# Editing a minibinder against TsaE

The starting design was a 64-residue minibinder against the tRNA threonylcarbamoyladenosine biosynthesis protein TsaE from Trueperaceae.

Target: MICSIKLESLEATNLLASTILRKCSFGSLLLLTGPMGIGKTTLVQYIAAQLHSKARVTSPTYTLIHEYPTSSGVLTHIDAFQLPGSESLIRFGLDDYLERSRLVVVEWGEDLRKPYPEAMHIDLVSHDGIRVAQIFIPRTHQRKVAE

Starting binder: EIEFRFREEGGRLYLYIRRNGRERRYRVLEIEYDDNNRVVLVRAVDDDDDDDYELIIIFARARR

Modelled complex:
């Protein structure tokens, strides 16, 4: 029975990760929200795997920032849980990370939505035993190069 | 406390999401199903002019 539940969860998490990567170009910002234990760090593990990283993805709650090498650039993984607000990351040089990273993922990053309106936001919720991911993709994120 | 409801209105399919007593309506563009015909992905757009978002919802179901 264990493979049935894990396979369905794995398939859904892989679909989520591939959907994200299809929509996110180099230097994109991804904000993850949801209650503790809902699977935010697990999603980052799947993203790293699809970017062909061999790194062990762990929660950066206490270290703030982990960087994982991938085949297409650095995956920067930030957990803003311990910060007084995720906008503090601007003072820590978030823009520099965006310039150098394939993707920057911020757990507990809701305060970054206003200063970074182009960021993709994913809210993970549980409803009636079903885990649901809501992916909010703003129009500016999907914009073609304006020429 | 999130509720999902599909409703056909005027030949278009809408998704209503209610959370904490507040309700928003999205126009459904695409639904994907798994091999057992269960909904696994919904793609929709926000109906409001000021915050034009594409919304993608992915359902991860436990085995029954």
């Amino acid at each position: 029975m264990i493979c049935s539940i894990k396979l369905e969860s794995l398939e859904a998490t892989n679909l989520l990760a591939s959907t994200i990567l299809r929509k996110c170009s180099f230097g994109s910002l991804l904000l993850l929200t949801g209650p503790m234990g809902i699977g935010k760090t697990t999603l980052v593990q799947y993203i790293a795997a699809q970017l062909h990283s061999k790194a062990r993805v762990t929660s950066p709650t206490y270290t703030l920032i982990h960087e994982y090498p991938t085949s297409s650039g650095v995956l920067t993984h930030i957990d803003a849980f311990q910060l007084p607000g995720s906008e503090s990351l601007i003072r820590f040089g978030l823009d520099d990370y965006l310039e150098r990273s394939r993707l920057v993922v911020v757990e507990w990053g809701e305060d970054l939505r206003k200063p970074y309106p182009e960021a993709m936001h994913i809210d993970l919720v549980s409803h009636d035993g079903i885990r649901v991911a809501q992916i909010f993709i703003p129009r500016t994120h999907q914009r073609k190069v304006a020429e | 406390e999130i509720e999902f409801r599909f409703r056909e209105e005027g030949g278009r399919l809408y998704l209503y999401i209610r959370r904490n007593g507040r309700e928003r309506r999205y126009r459904v563009l695409e639904i994907e199903y798994d091999d057992n015909n269960r909904v696994v992905l919904v793609r929709a757009v926000d109906d409001d002019d000021d915050d034009d978002y594409e919304l993608i919802i992915i359902f991860a179901r436990a085995r029954r």

All structures and binding changes here were computed, not measured.

The binder's fifth strand paired with the target strand running from R131 to I137, through backbone hydrogen bonds from binder E54, I56, I58 and A60. Binder L41, I56 and I58 reached a target helix at L15, L16 and T19, while binder I2 and F4 rested around target H127. Salt bridges joined binder R19 to target D123 and binder E54 to target K23.

Each variant was made by editing the reference, the best design up to that point, and compared with it.

## 1. L41F/D52N/Y53A

Binder L41 had packed on target L15, D52 had lain against target R139 with a backbone hydrogen bond, and Y53 had covered target F136 and P138. Predicted binding was about the same, so the reference stayed. The variant had no reliable pose, leaving open whether the edits were harmless or offset one another.

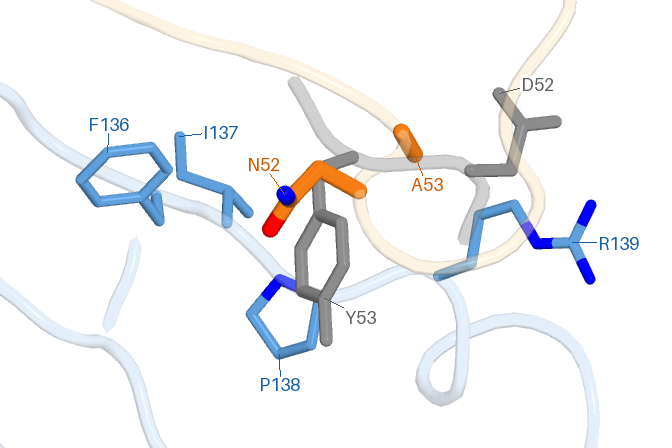
Y53A and D52N near target F136, P138 and R139, with old side chains gray, new ones orange and target residues blue. Each close-up shows one of several predicted models, with close polar atoms joined by dashes; the discussion ignores those that don't recur across predictions.

## 2. L55E/I56M

Binder L55 had rested on target Q134 and F136, and I56 on target T19, I135 and I137. The variant scored below the reference and was dropped. Its placement was uncertain, but a charge beside an aromatic ring, or flexible methionine replacing branched isoleucine, could have suited this largely nonpolar surface poorly.

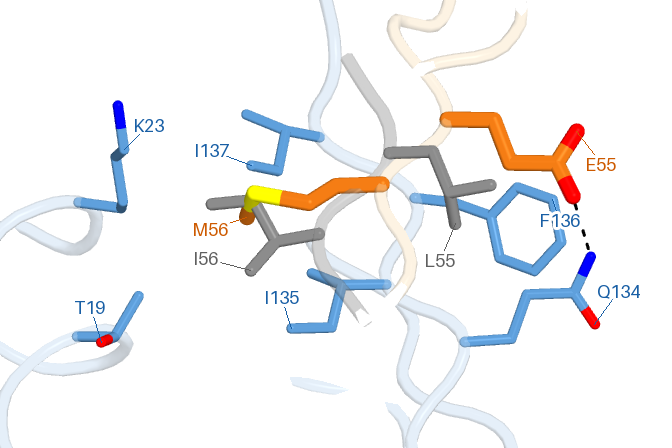
I56M and L55E with target T19, Q134, I135, F136 and I137.

## 3. I2R/I58V

Binder I2 had contacted target V125 and H127, and I58 had leaned on target L15 and L16. Together the edits were predicted to weaken binding, and neither was kept. No dependable structure emerged. Arginine's charge and valine's shorter reach might each have cost hydrophobic contact.

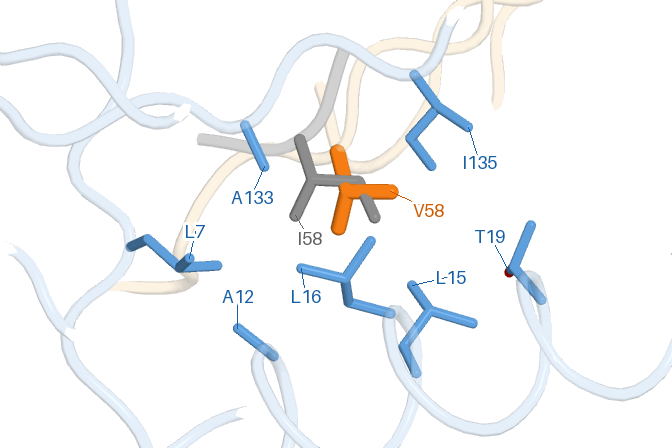
I58V with target A12, L15, L16 and A133.

## 4. L41F

Here the binder leucine against target L15 was replaced on its own. Predicted binding held level, and the reference was unchanged. The pose was again uncertain, but the larger ring apparently offered no advantage over leucine.

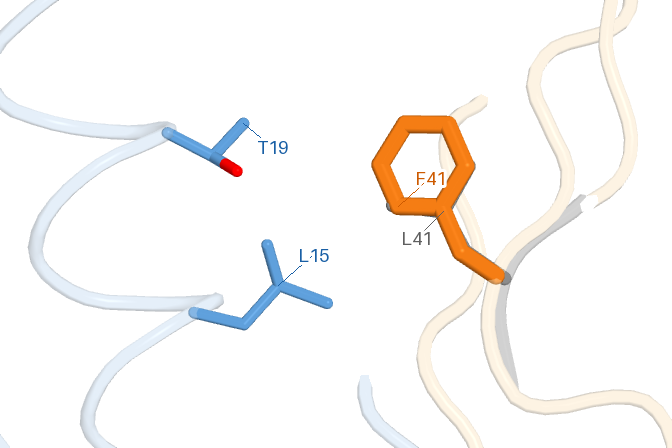
L41F beside target L15 and T19.

## 5. E32F

Binder E32, in the third strand, had made no consistent contact with the target. Predicted binding was stronger with phenylalanine, and this variant became the reference. F32 had no consistent contact in this model either, so the contacts did not explain the gain.

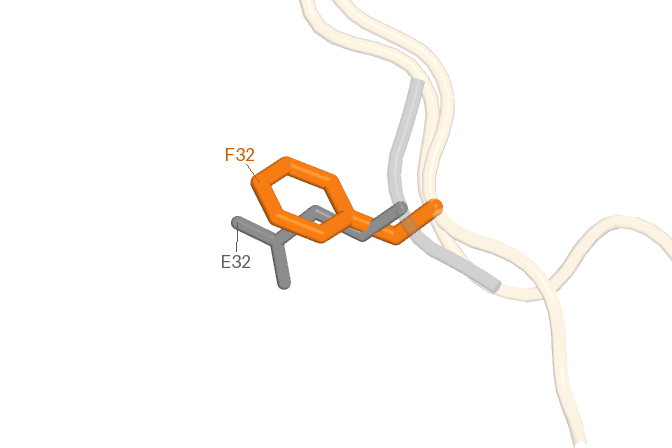
E32F, with no target residue close enough to be drawn.

## 6. R61A

Binder R61, in the loop after the fifth strand, had packed on target I130. Alanine scored below the reference and was discarded. The complex could not be modelled with confidence, but a methyl group probably could not cover I130 as arginine's long aliphatic stem had.

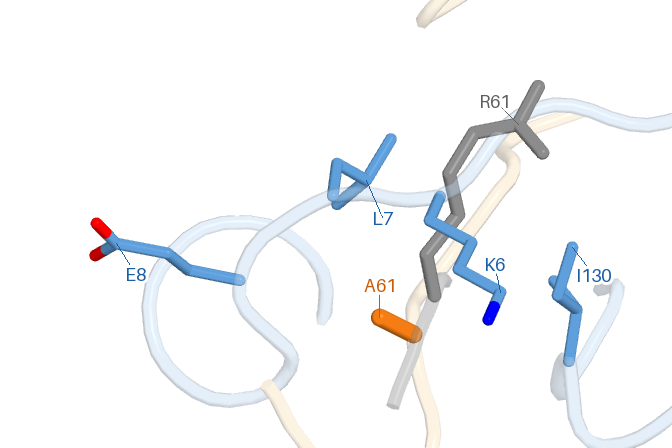
R61A near target K6, L7, E8 and I130.

## 7. F4P/R38Q/D52A

Binder F4 had sat on target H127 and V132, D52 had met target R139, and R38 had lacked a regular partner. Predicted binding was far weaker, and the edits were abandoned. There was no trustworthy pose. Proline was a plausible cause, since it removes both the aromatic ring and a strand's backbone NH, but it was not tested alone.

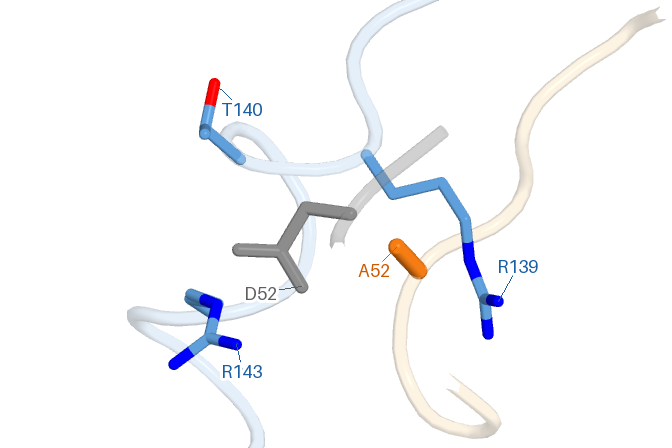
D52A, laid onto the earlier design's pose, with target R139, T140 and R143.

## 8. E3R/D52E/A62K

Binder E3 and A62 had only grazed target H127 and G129, respectively, while D52 had packed and hydrogen-bonded with target R139. The variant scored level with the reference, which was retained. Binder R3 still grazed H127, and K62 found no steady partner. E52 kept the backbone bond but lost the packing, and binder D51 gained a hydrogen bond to R139. These peripheral positions seemed tolerant of change.

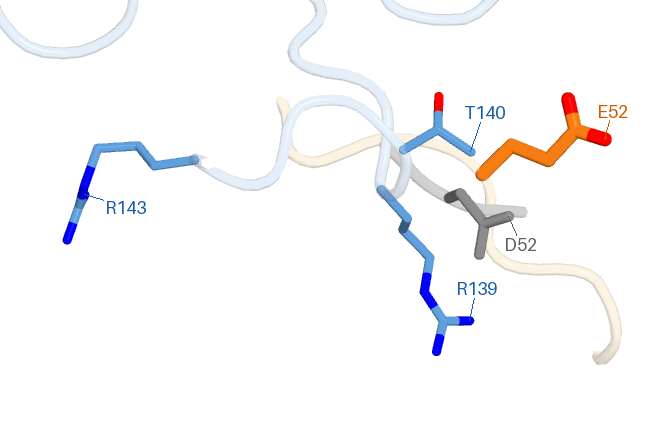
D52E with target R139, T140 and R143.

## 9. R19L/A62D

Binder R19 had formed the salt bridge with target D123, and A62 had brushed target G129. The pair was predicted to weaken binding and was set aside. No clear pose was obtained. Leucine may have left D123 without a polar partner, though the new aspartate could also have contributed.

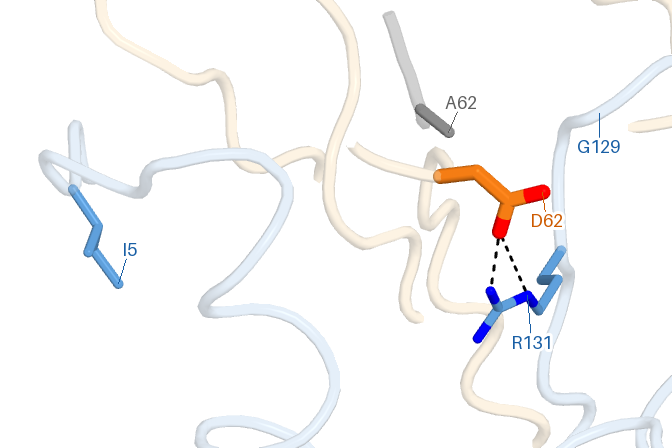
A62D near target I5, G129 and R131.

## 10. I17V/R61Y

Binder I17 had lightly touched target Q134, and R61 had lain on target I130. This variant scored above the reference and replaced it. V17 kept the light touch, and Y61 packed on I130. Elsewhere, binder I2 reached target Q134, binder L13 met target I2, and binder I31 formed a backbone hydrogen bond with target C3. A broad ring on I130 would fit the loss seen with alanine, but I17V may have shared the credit.

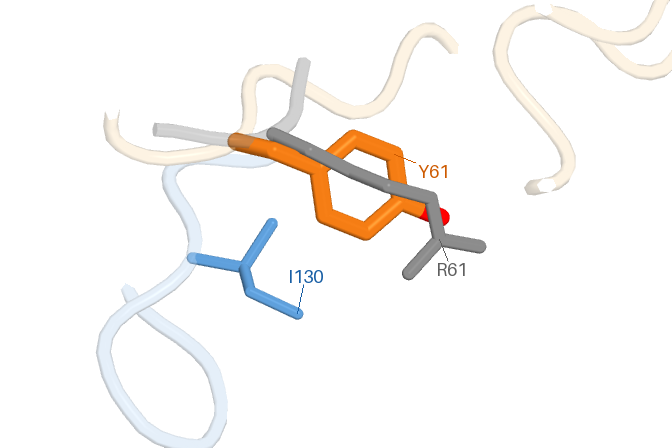
R61Y beside target I130.

## 11. L13Q/F32I/I58W

In the current reference, binder L13 had packed on target I2, F32 had come to rest on target I5 and L7, and I58 had contacted target L15 and L16. The variant scored far below the reference and was not kept. Q13 still touched target I2, but I32 lost I5. W58 held its backbone bond and packed on target L16 and A133, losing L15. Tryptophan may have been too bulky between helix and strand, although the other edits also reduced nonpolar surface.

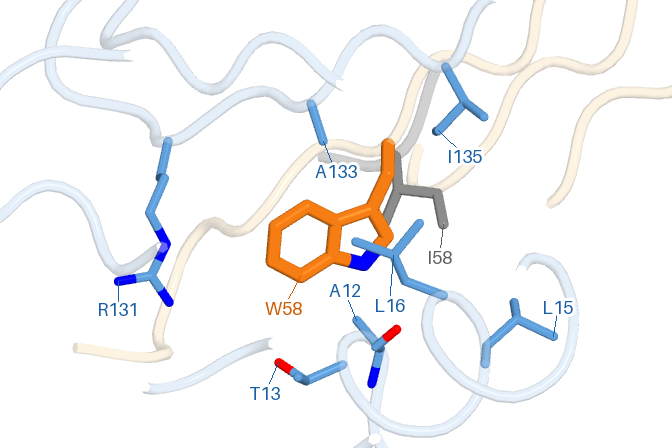
I58W among target A12, L15, L16, A133 and I135.

## 12. F32L/N36R

Binder F32 had covered target I5 and L7, whereas loop residue N36 had no lasting contact. Predicted binding hardly moved, so the reference stood. L32 reached both of the same partners, R36 remained unengaged, and binder D35 gained a backbone bond to target L7. An aromatic ring therefore seemed unnecessary for covering this patch.

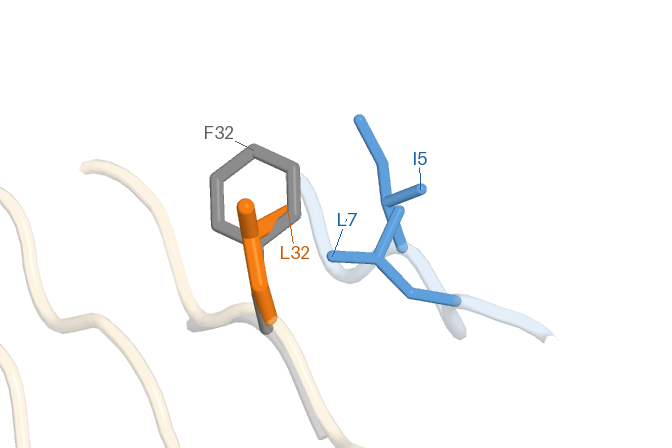
F32L with target I5 and L7.

## 13. A60D

Binder A60, at the end of the fifth strand, had packed on target R131 and hydrogen-bonded to its backbone. Aspartate was predicted to strengthen binding and was carried forward. D60 preserved those contacts, added a salt bridge with R131 and touched target A12. Binder V28 and I31 also settled on target I2. Pairing an acid with the neighbouring arginine probably drove the gain.

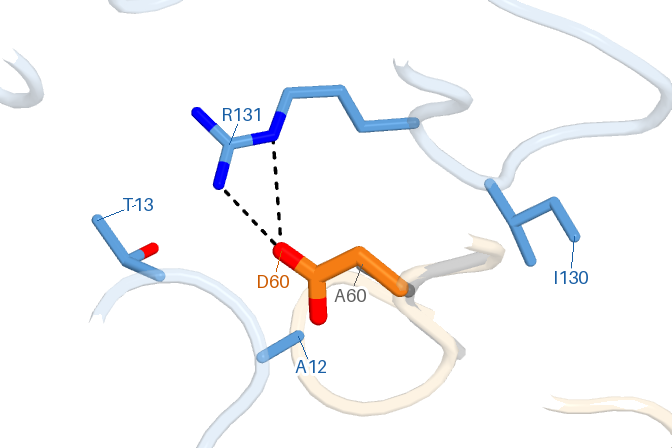
A60D with target A12, T13, I130 and R131.

## 14. L55V

Binder L55 had spanned target Q134 and F136. Valine left predicted binding essentially unchanged and was not adopted. V55 retained only F136, and binder L13 and I31 lost their packing on target I2. Those lost contacts apparently mattered little, provided a nonpolar group remained on F136.

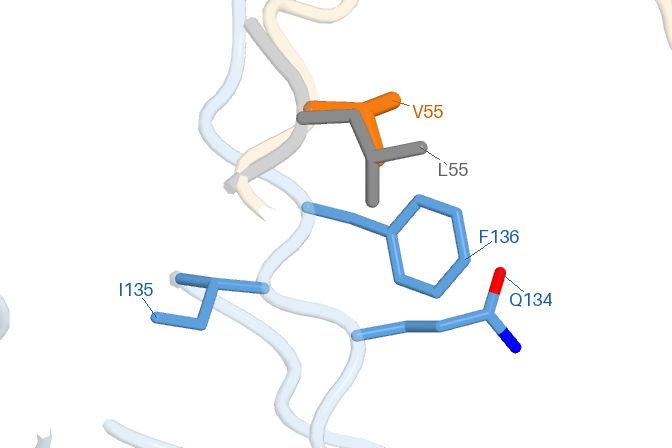
L55V beside target Q134, I135 and F136.

## 15. I58R

Binder I58 had packed on target L15 and L16 while its backbone paired with target A133. With arginine, predicted binding was far weaker, and the reference was kept. Although no reliable pose resulted, this single edit suggested that a long, charged side chain fitted poorly among the leucines. The earlier losses with valine and tryptophan, both accompanied by other edits, were also consistent with a snug hydrophobic site.

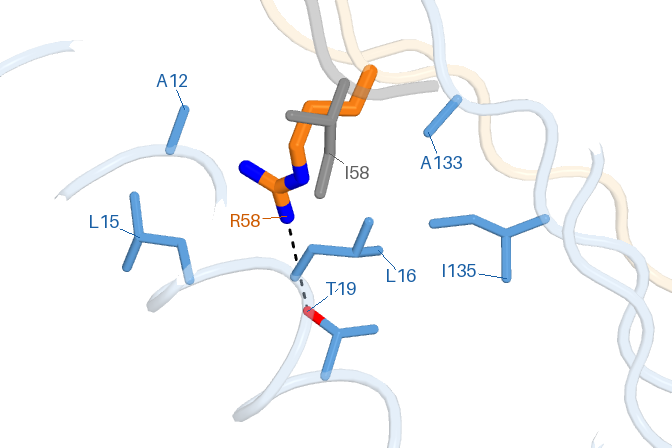
I58R among target A12, L15, L16, T19 and I135.

## 16. R19Q/Y53S/I57V

Binder R19 had been salt-bridged to target D123, Y53 had packed on target F136 and P138, and I57 had skimmed target V132, A133 and Q134. The combination scored above the reference and took its place. Q19 hydrogen-bonded to D123 and Q134, while S53 and V57 made only glancing contacts. Binder I31 lost its packing on target I2, and binder D52 its backbone bond to target R139. Glutamine may have supplied the polar partner that leucine could not, but no edit was isolated.

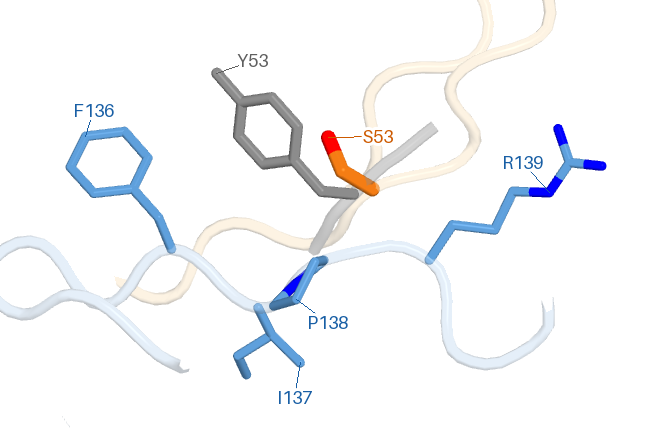
Y53S near target F136, I137, P138 and R139.

## The resulting design

The best design overall was variant 16, carrying I17V/R19Q/E32F/Y53S/I57V/A60D/R61Y.

Final binder: EIEFRFREEGGRLYLYVRQNGRERRYRVLEIFYDDNNRVVLVRAVDDDDDDDSELIVIFDYARR

Its predicted binding was far stronger than the starting design's, and its interface was modelled with confidence. Alongside the original strand pairing, binder L29, I31 and Y33 formed backbone bonds with a second target strand, at C3, I5 and L7.

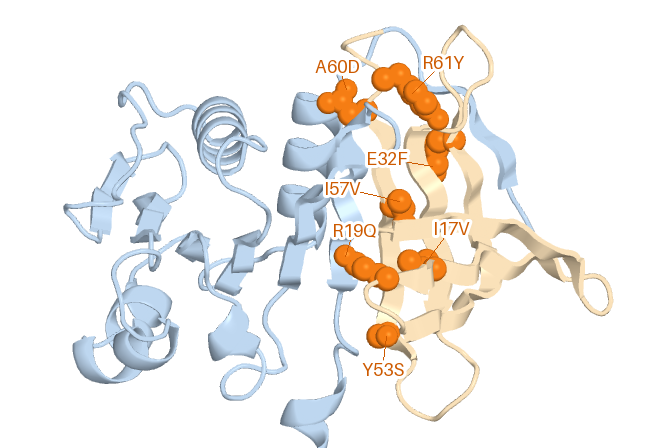
The whole final complex, with the target pale blue, the binder pale orange and side chains that differ from the start as orange spheres.

## What this target wants

The predictions favored a binder that paired with both target strands and laid nonpolar side chains beside those backbone bonds. Binder I58 suited target L15 and L16, with I56 covering target T19, I135 and I137. Binder position 32 accepted phenylalanine or leucine over target I5 and L7, and position 55 accepted leucine or valine over target F136. Position 61 favored a large side chain on target I130.

Among polar contacts, the predictions favored aspartate at binder position 60, facing target R131, and more tentatively a hydrogen-bonding residue at 19, facing target D123. Binder E54 retained its salt bridge with target K23 but was never varied. Tyrosine at binder position 53 appeared dispensable.

The clearest edits to avoid were arginine at binder position 58 and alanine at 61. On the weaker evidence of combined edits, the predictions also disfavored resizing binder I58, replacing I56 with methionine, putting proline at 4 or leucine at 19, and placing charges at the nonpolar positions 2 and 55.